The target is a Rieske domain-containing protein from Microbacteriaceae: MVLPFPPDCPPDDAVSMEGTFYRLAVRGLAVDDSTTPACWLRPYETRKGDLYAKEHECAAHGLSLFGSKDDLDEARDINPRIAAKPVAAVTITTADGVLKHTPTDASASHHDWWTEPYDLIPEAIIIEAPREVA

The starting binder was an antibody Fv: VH: QITLKESGPTLVKPTQTLTLTCTFSGFSRSSSDVVISWIRQPPGKALEWLASINWEDNKAYNPSLKSRLTVTKDTSKNQVVLTMTNMDPVDTATYYCARMDEYDLAYWGQGTLVTVSS VL: DIQMTQSPSSLSTSVGDRVTITCRASQDIIYFFAWYQQKPGKAPKLLIYDATTLESGVASRFSGSGSGTDFTFTISSLQPEDVATYFCQQTLRFPLTFGQGTKLEIK

Co-folded model of the target and the binder:
């Protein structure tokens, strides 16, 4: 059950963007089932959100995306857990909310996406199957 | 590679405070996605999660025990410390520290048995 | 709190047999679910995460299935080294909770 954004969220410096972004999907879902809610959980909906400090509450309502397929591919080369997940591509328009470039140690192209409406389940395409685990 | 090891007393008297240290190596301590957790297991019984801490000092505690638990970190020593007050014989268990990768406990220490008796 | 109910509590079977263990969550946990193996005197070892994904280095005879509330762990052909206690765990929310375990023995 997705909740509305908290006060002062999305951040004032988040902006509308257009383009293709990438997300790790859930293994075992149908290749064409891009609308499954399980692929689009915000951090506050899981134990990850239970560890967010109050000042990071807004980030817990954003969806994490890779801005670059190359970043995601590099992460998959290094981390078997990431390699084991399918990859979804999502095409975002300026009507779909706002994004902020939020680089992490793991991904220089990381973005947070605050969707419009706040409970949007994006349409996306599974573009890459899980890599086999050795 | 990635290792974790629990240290602390193996015998504690009732009402005393237990302090256990988890020393870890082989991974970055600066990632907010890396979570160190404490889990215990009474002999022959189920695992019970106690507490978790990430590197941004955010914490979660088992609600049935939260008044007795404190978890802290010392990033300069690659350590996480669990303190549990007012120990009782029912708290006799093997205590583990473990690393969560995303959502799972992928790496575990060997465990340390703590016996609470007079 | 999410309660995990595991069955059976113990199981005795022969080498080469198929082993099936089930776990039920008290509420929908989607795929936030793991299986662990624990041998006497040892820490638990993660076998399966995200309900169905084998951890690196785990033998292919182990598998997991299910989503939502009902989960199944299977050993396709039991080996002597598989004698252990097996635990399920939900990983969706704190407090993290575990099944009571299934003690697997060989006849």
């Amino acid at each position: 059950m997705v909740l509305p954004f908290p006060p002062d969220c999305p951040p004032d410096d988040a902006v509308s963007m257009e383009g293709t972004f990438y997300r790790l999907a859930v293994r075992g879902l149908a290749v064409d089932d891009s609308t499954t809610p399980a692929c689009w959980l915000r951090p506050y909906e899981t134990r990850k959100g239970d560890l967010y400090a109050k000042e990071h509450e807004c980030a817990a309502h954003g969806l994490s995306l890779f801005g670059s397929k190359d970043d995601l591919d590099e992460a998959r080369d290094i981390n078997p857990r990431i390699a084991a997940k399918p990859v979804a591509a999502v095409t975002i328009t300026t009507a779909d909310g706002v994004l902020k470039h939020t680089p992490t140690d793991a991904s220089a192209s990381h973005h947070d996406w605050w969707t419009e409406p706040y409970d949007l389940i994006p349409e996306a395409i599974i573009i890459e199957a899980p890599r086999e685990v050795a | 590679q990635i290792t974790l090891k629990e240290s602390g007393p193996t015998l504690v008297k009732p009402t005393q405070t237990l302090t256990l240290t988890c020393t870890f190596s082989g991974f970055s301590r600066s990632s907010s996605d890396v979570v160190i957790s404490w889990i215990r297991q009474p002999p022959g019984k189920a695992l019970e999660w106690l507490a978790s801490i990430n590197w941004e000092d955010n914490k979660a505690y088992n609600p049935s025990l939260k008044s007795r638990l404190t978890v802290t970190k010392d990033t300069s020593k690659n350590q996480v410390v669990l303190t549990m007050t007012n120990m009782d014989p029912v708290d006799t268990a093997t205590y583990y520290c473990a690393r969560m990768d995303e959502y799972d406990l992928a790496y575990w220490g060997q465990g340390t048995l703590v016996t609470v008796s007079s | 709190d999410i309660q995990m109910t595991q069955s059976p509590s113990s199981l005795s079977t022969s080498v080469g047999d198929r082993v099936t263990i089930t776990c039920r969550a008290s509420q929908d946990i989607i795929y936030f679910f793991a299986w662990y193996q624990q041998k006497p005197g040892k820490a638990p070892k993660l076998l399966i995460y995200d309900a169905t994904t084998l951890e690196s280095g785990v033998a292919s005879r182990f598998s997991g299935s299910g989503s939502g509330t009902d989960f199944t762990f299977t050993i396709s052909s039991l080996q002597p080294e598989d004698v252990a206690t097996y635990f399920c765990q939900q990983t969706l929310r704190f407090p993290l909770t575990f099944g009571q375990g299934t003690k697997l023995e060989i006849k």

The site centred on target residues Tyr44 to Ala53, including Arg47 and the hydrophobic Leu51, and took in a basic patch at Arg81 and Lys85. Residues are numbered sequentially along each chain, not by an antibody convention. All structures and changes in binding described here were computed, not measured.

## Design 1

The first mutation put leucine in place of heavy-chain Tyr103, which had hydrogen-bonded to target Thr46 and lain against Thr46, Arg47 and Lys48. Predicted affinity fell, so the starting design remained the current lead. Leucine still touched Arg47 and Lys48, but lost Thr46, and the pose shifted. The position probably suited a polar group better than plain hydrocarbon.

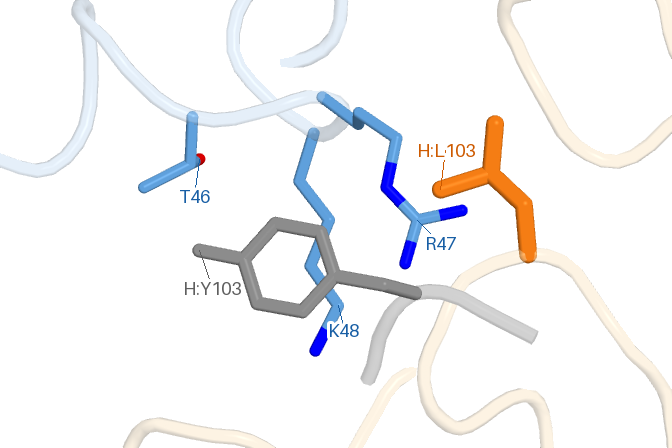
Leucine (orange) in place of heavy-chain Tyr103 (gray), with target Thr46, Arg47 and Lys48 (blue). Here and below, any dashes link polar atoms that lie close in one sampled model; the text counts only contacts that most of the models share.

## Design 2

Glutamate went in place of heavy-chain Val35, which had touched target Leu51, and aspartate in place of light-chain Phe94, which had rested on target Arg47, Asp50 and Leu51. The pair was predicted to boost binding and became the current lead. Both acids formed salt bridges with Arg47, which likely outweighed placing the new aspartate near the target's like-charged Asp50. Their separate contributions were unresolved.

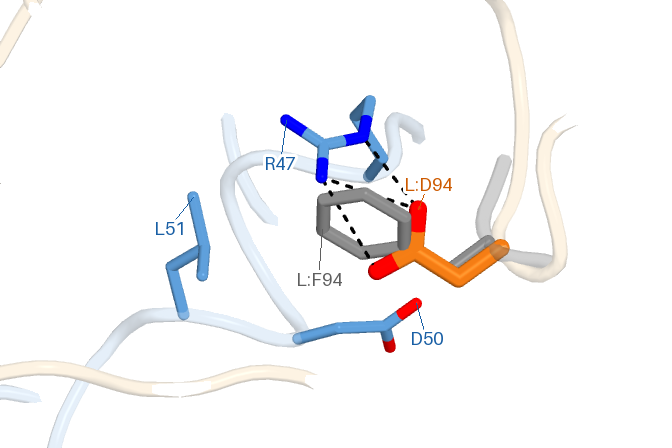
Aspartate in place of light-chain Phe94, with target Arg47, Asp50 and Leu51.

## Design 3

Tyrosines went in place of light-chain Arg93 and Asp94. The arginine had hydrogen-bonded to the target backbone from Tyr44 to Thr46 and paired with target Asp50; the aspartate had paired with target Arg47. This design was inferior by the score. The rings made packing contacts, but those hydrogen bonds and both salt bridges disappeared, probably too much for packing to repay.

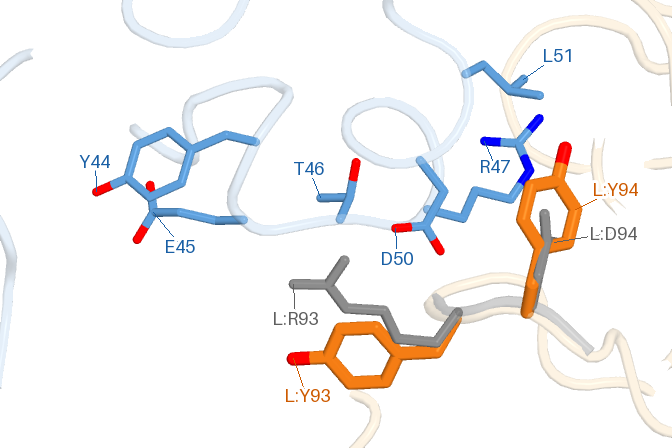
Tyrosines in place of light-chain Arg93 and Asp94, with target Tyr44 to Arg47, Asp50 and Leu51.

## Design 4

Aspartate in place of heavy-chain Glu102 and alanine in place of heavy-chain Asp104 altered the salt-bridge partners of target Lys85 and Arg81, respectively. The mutations were predicted to be harmless, though they were not kept. The shorter acid still reached Lys85, while alanine made no lasting contact. Light-chain Glu55 also paired with target Arg81, perhaps making the lost bridge dispensable.

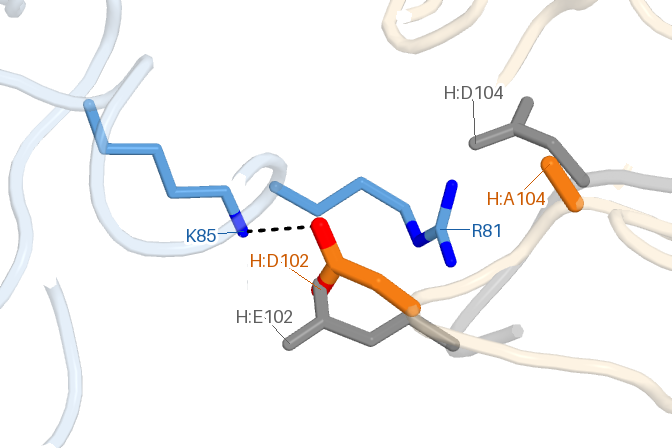
Aspartate and alanine in place of heavy-chain Glu102 and Asp104, with target Arg81 and Lys85.

## Design 5

Isoleucine went in place of light-chain Tyr31, which had touched target Val26 and Ala38, and tryptophan in place of light-chain Tyr49, which had leaned on target Arg81. Predicted affinity held about level, and the current lead stood. Isoleucine gave up Ala38, including a backbone hydrogen bond, for target Leu29, while tryptophan spread onto target Ala84 and Lys85. Gains and losses may have cancelled.

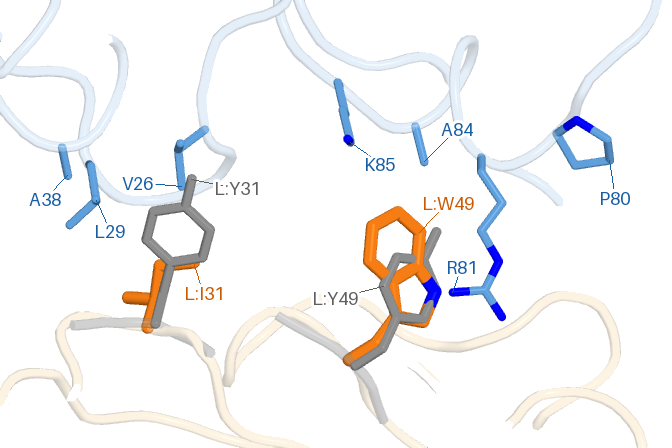
Isoleucine and tryptophan in place of light-chain Tyr31 and Tyr49, with target Val26, Leu29, Ala38, Arg81, Ala84 and Lys85.

## Design 6

This design had aspartate in place of heavy-chain Tyr103, the ring along target Thr46 to Lys48, and phenylalanine back in place of light-chain Asp94, a partner of target Arg47. It was superior by the score and became the current lead. The new aspartate bridged to Arg47, and phenylalanine again covered target Arg47, Asp50 and Leu51. The likely advantage was that Arg47 kept two acidic partners while the repulsion near Asp50 gave way to packing.

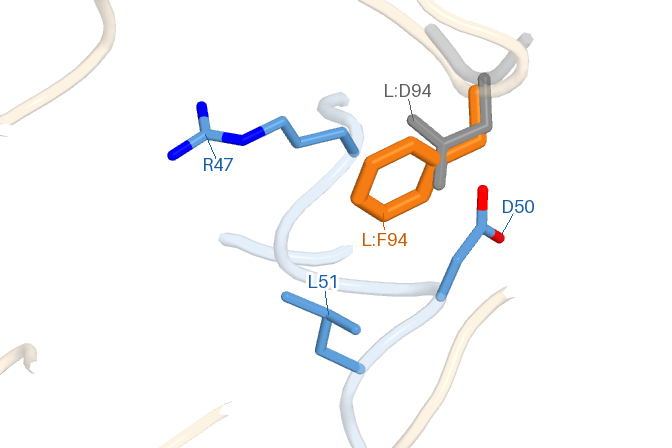
Phenylalanine in place of light-chain Asp94, with target Arg47, Asp50 and Leu51.

## Design 7

Alanine went in place of light-chain Ser56, which had hydrogen-bonded to the backbone of target Ala134. The mutation was neutral by the score and was set aside. Alanine only grazed target Val133 and Ala134. A bond to the end of a chain, where residues are often mobile, was probably worth little.

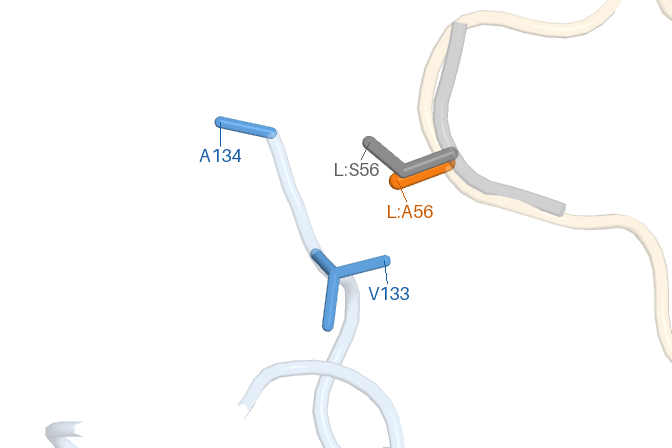
Alanine in place of light-chain Ser56, with target Val133 and Ala134.

## Design 8

Aspartate went in place of heavy-chain Ser30, which had touched target Asp105, and glycine in place of heavy-chain Ser32, which had no consistent contact. Predicted affinity hardly moved, and neither was retained. Aspartate merely brushed target Asp105 and Ala106, and glycine found no partner, suggesting that both positions were peripheral.

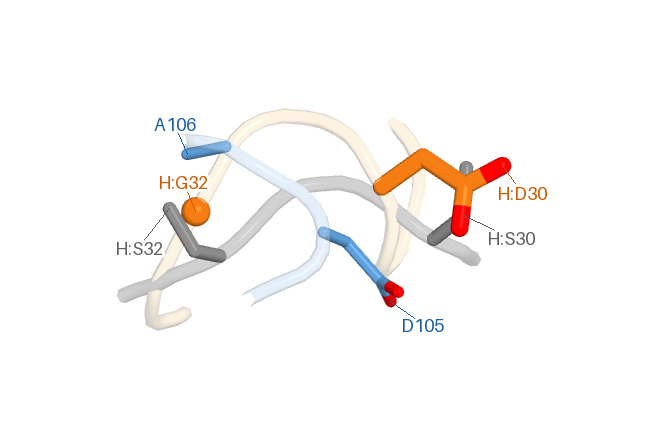
Aspartate and glycine in place of heavy-chain Ser30 and Ser32, with target Asp105 and Ala106.

## Design 9

Next came glycine in place of heavy-chain Ser30, the neighbour of target Asp105. It was predicted to be harmless but no help, leaving the current lead unchanged. Only a faint contact with target Ala106 remained, so the serine side chain had apparently contributed little.

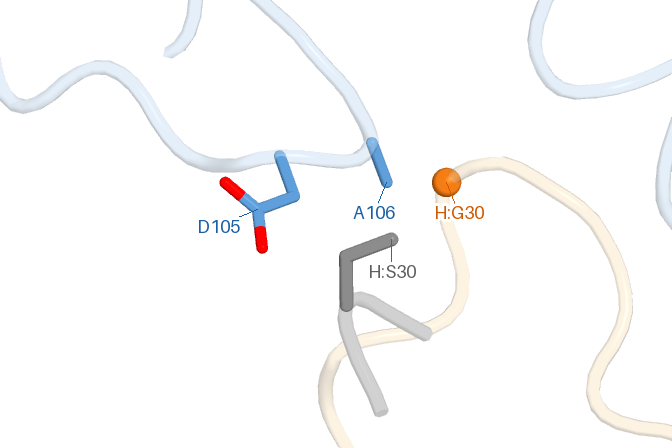
Glycine in place of heavy-chain Ser30, with target Asp105 and Ala106 and the old binder overlaid on the new pose.

## Design 10

Phenylalanine went in place of heavy-chain Asn54, and tryptophan in place of light-chain Arg93. Both old residues had hydrogen-bonded to target backbone, the asparagine at Leu51 and the arginine at Tyr44 to Thr46. Predicted affinity fell sharply. Phenylalanine settled against target Leu51 and tryptophan against Glu45 and Thr46, but those hydrogen bonds were gone, as was the bridge to target Asp50. Covering backbone groups without satisfying them was probably costly, though neither mutation could be blamed alone.

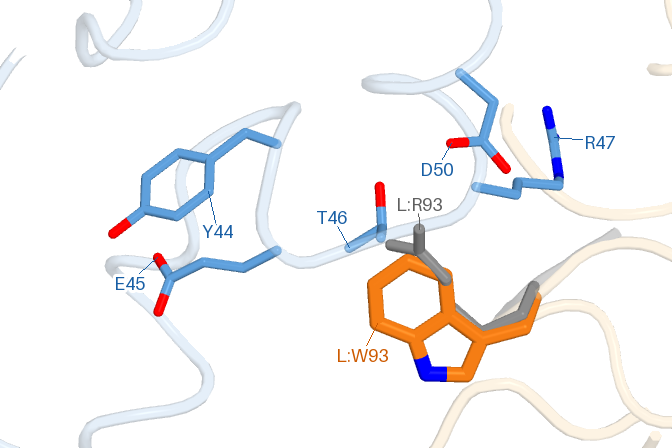
Tryptophan in place of light-chain Arg93, with target Tyr44 to Arg47 and Asp50.

## Design 11

Valine went in place of heavy-chain Ala60, which had scarcely reached target Leu51. This single mutation was predicted to be helpful and was carried forward. Valine pressed against target Asp50 and Leu51, presumably filling space that alanine had left open. Light-chain Arg93 lost its salt bridge to target Asp50 here, as in design 8, suggesting that this bridge was expendable.

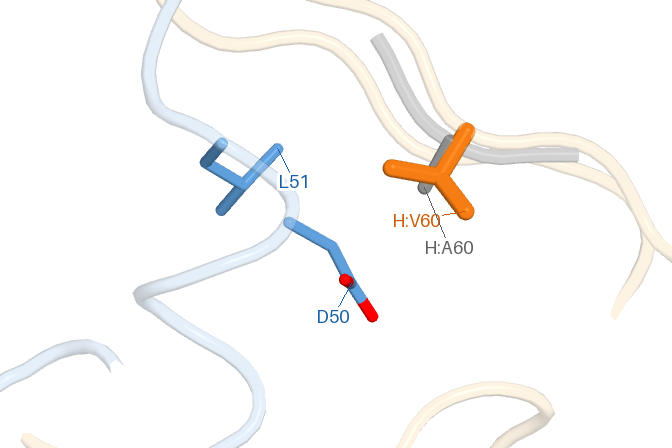
Valine in place of heavy-chain Ala60, with target Asp50 and Leu51.

## Design 12

Alanine in place of heavy-chain Asp104, by now only skimming target Arg81, accompanied glutamine in place of light-chain Leu92, which had rested on target Thr46. Predicted affinity rose, and this became the current lead. Glutamine kept the position's main-chain hydrogen bond with target Arg47 and added a bond to the backbone of target Glu45. Heavy-chain Glu102 gained packing against target Arg81 and Ile82, and heavy-chain Tyr107 hydrogen-bonded to that arginine. Either the glutamine or this rearrangement could have supplied the gain.

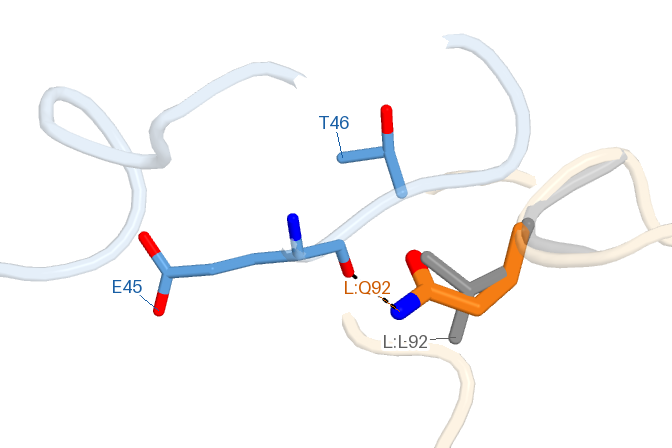
Glutamine in place of light-chain Leu92, with target Glu45 and Thr46.

## Design 13

Tyrosine went in place of heavy-chain Glu35, which had bridged to target Arg47 and touched Leu51, and aspartate in place of light-chain Thr53, which had contacted target Arg27. Together they were predicted to diminish binding greatly. Aspartate met Arg27 without forming a salt bridge. Tyrosine kept Leu51 but lost the Arg47 bridge, and heavy-chain Asn54 and Asn58 lost their hydrogen bonds to target Leu51. Lost charge and added bulk in that region were plausible causes.

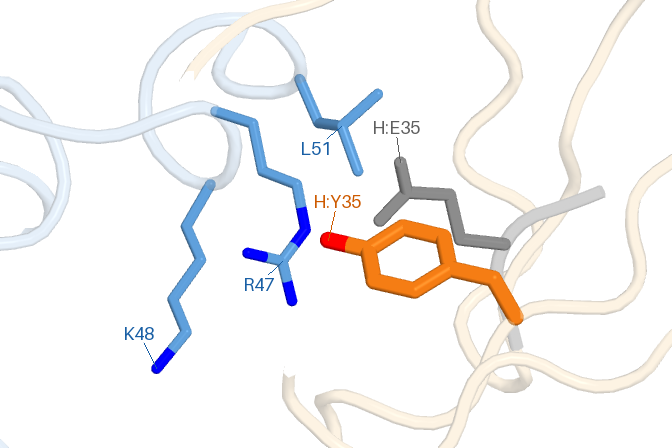
Tyrosine in place of heavy-chain Glu35, with target Arg47, Lys48 and Leu51.

## Design 14

Asparagine went in place of heavy-chain Ser30, now in only glancing contact with target Asp105 and Ala106. The design was about equal by the score and was not adopted. Asparagine lay against Ala106, but this edge of the interface again seemed indifferent to the side chain.

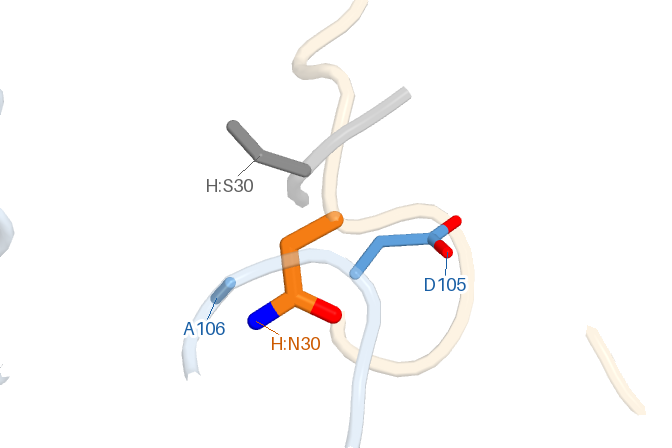
Asparagine in place of heavy-chain Ser30, with target Asp105 and Ala106.

## Design 15

Tyrosine went in place of heavy-chain Met100, which had flanked target Arg47, and aspartate in place of heavy-chain Glu102, which had stretched along target Arg81, Ile82 and Lys85. The pair was predicted to be very harmful. Tyrosine still touched Arg47, and aspartate kept the Lys85 bridge but lost the packing. Hydrogen bonds to target Ala53 and Asn79 also disappeared. Since design 4 had tolerated the same aspartate, the bulky tyrosine was a suspect, but the glutamate had gained contacts since then, so its shortening may also have mattered.

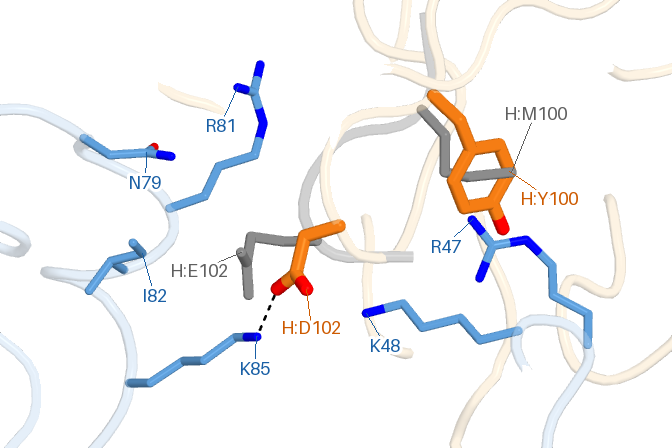
Tyrosine and aspartate in place of heavy-chain Met100 and Glu102, with target Arg47, Asn79, Arg81, Ile82 and Lys85.

## What the predictions favored

Design 12 ranked best, with predicted binding far better than the start's: VH: QITLKESGPTLVKPTQTLTLTCTFSGFSRSSSDVEISWIRQPPGKALEWLASINWEDNKVYNPSLKSRLTVTKDTSKNQVVLTMTNMDPVDTATYYCARMDEDALAYWGQGTLVTVSS VL: DIQMTQSPSSLSTSVGDRVTITCRASQDIIYFFAWYQQKPGKAPKLLIYDATTLESGVASRFSGSGSGTDFTFTISSLQPEDVATYFCQQTQRFPLTFGQGTKLEIK

It carried heavy-chain Glu35, Val60, Asp103 and Ala104, and light-chain Gln92.

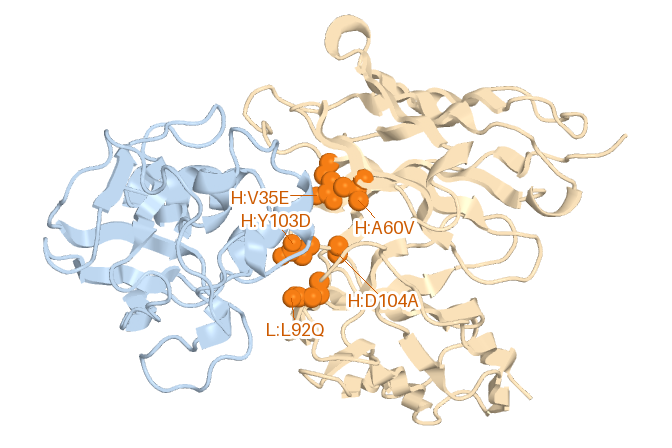
The final complex, with the target pale blue, the binder pale orange and side chains differing from the start as orange spheres.

The predictions favored acids facing the target's basic residues. Target Arg47 was paired with heavy-chain Glu35 and Asp103 and flanked by heavy-chain Met100 and light-chain Phe94. Target Arg81 took heavy-chain Asp101 and light-chain Glu55, while target Lys85 took heavy-chain Glu102 and light-chain Asp50.

They also favored polar side chains bonding to the target backbone between Tyr44 and Ala53, namely light-chain Gln92 and Arg93 and heavy-chain Asn54 and Asn58. Nonpolar packing suited the surface at target Asp50 and Leu51, supplied by light-chain Phe94 and heavy-chain Val60; the valine was the only gain isolated in a single mutation.

Heavy-chain positions 30, 32 and 104 and light-chain position 56 tolerated the changes tried. The predictions argued against leucine at heavy-chain 103, and against designs putting aromatic rings at heavy-chain 35, 54 or 100 or light-chain 93, although each ring was tested only alongside another mutation.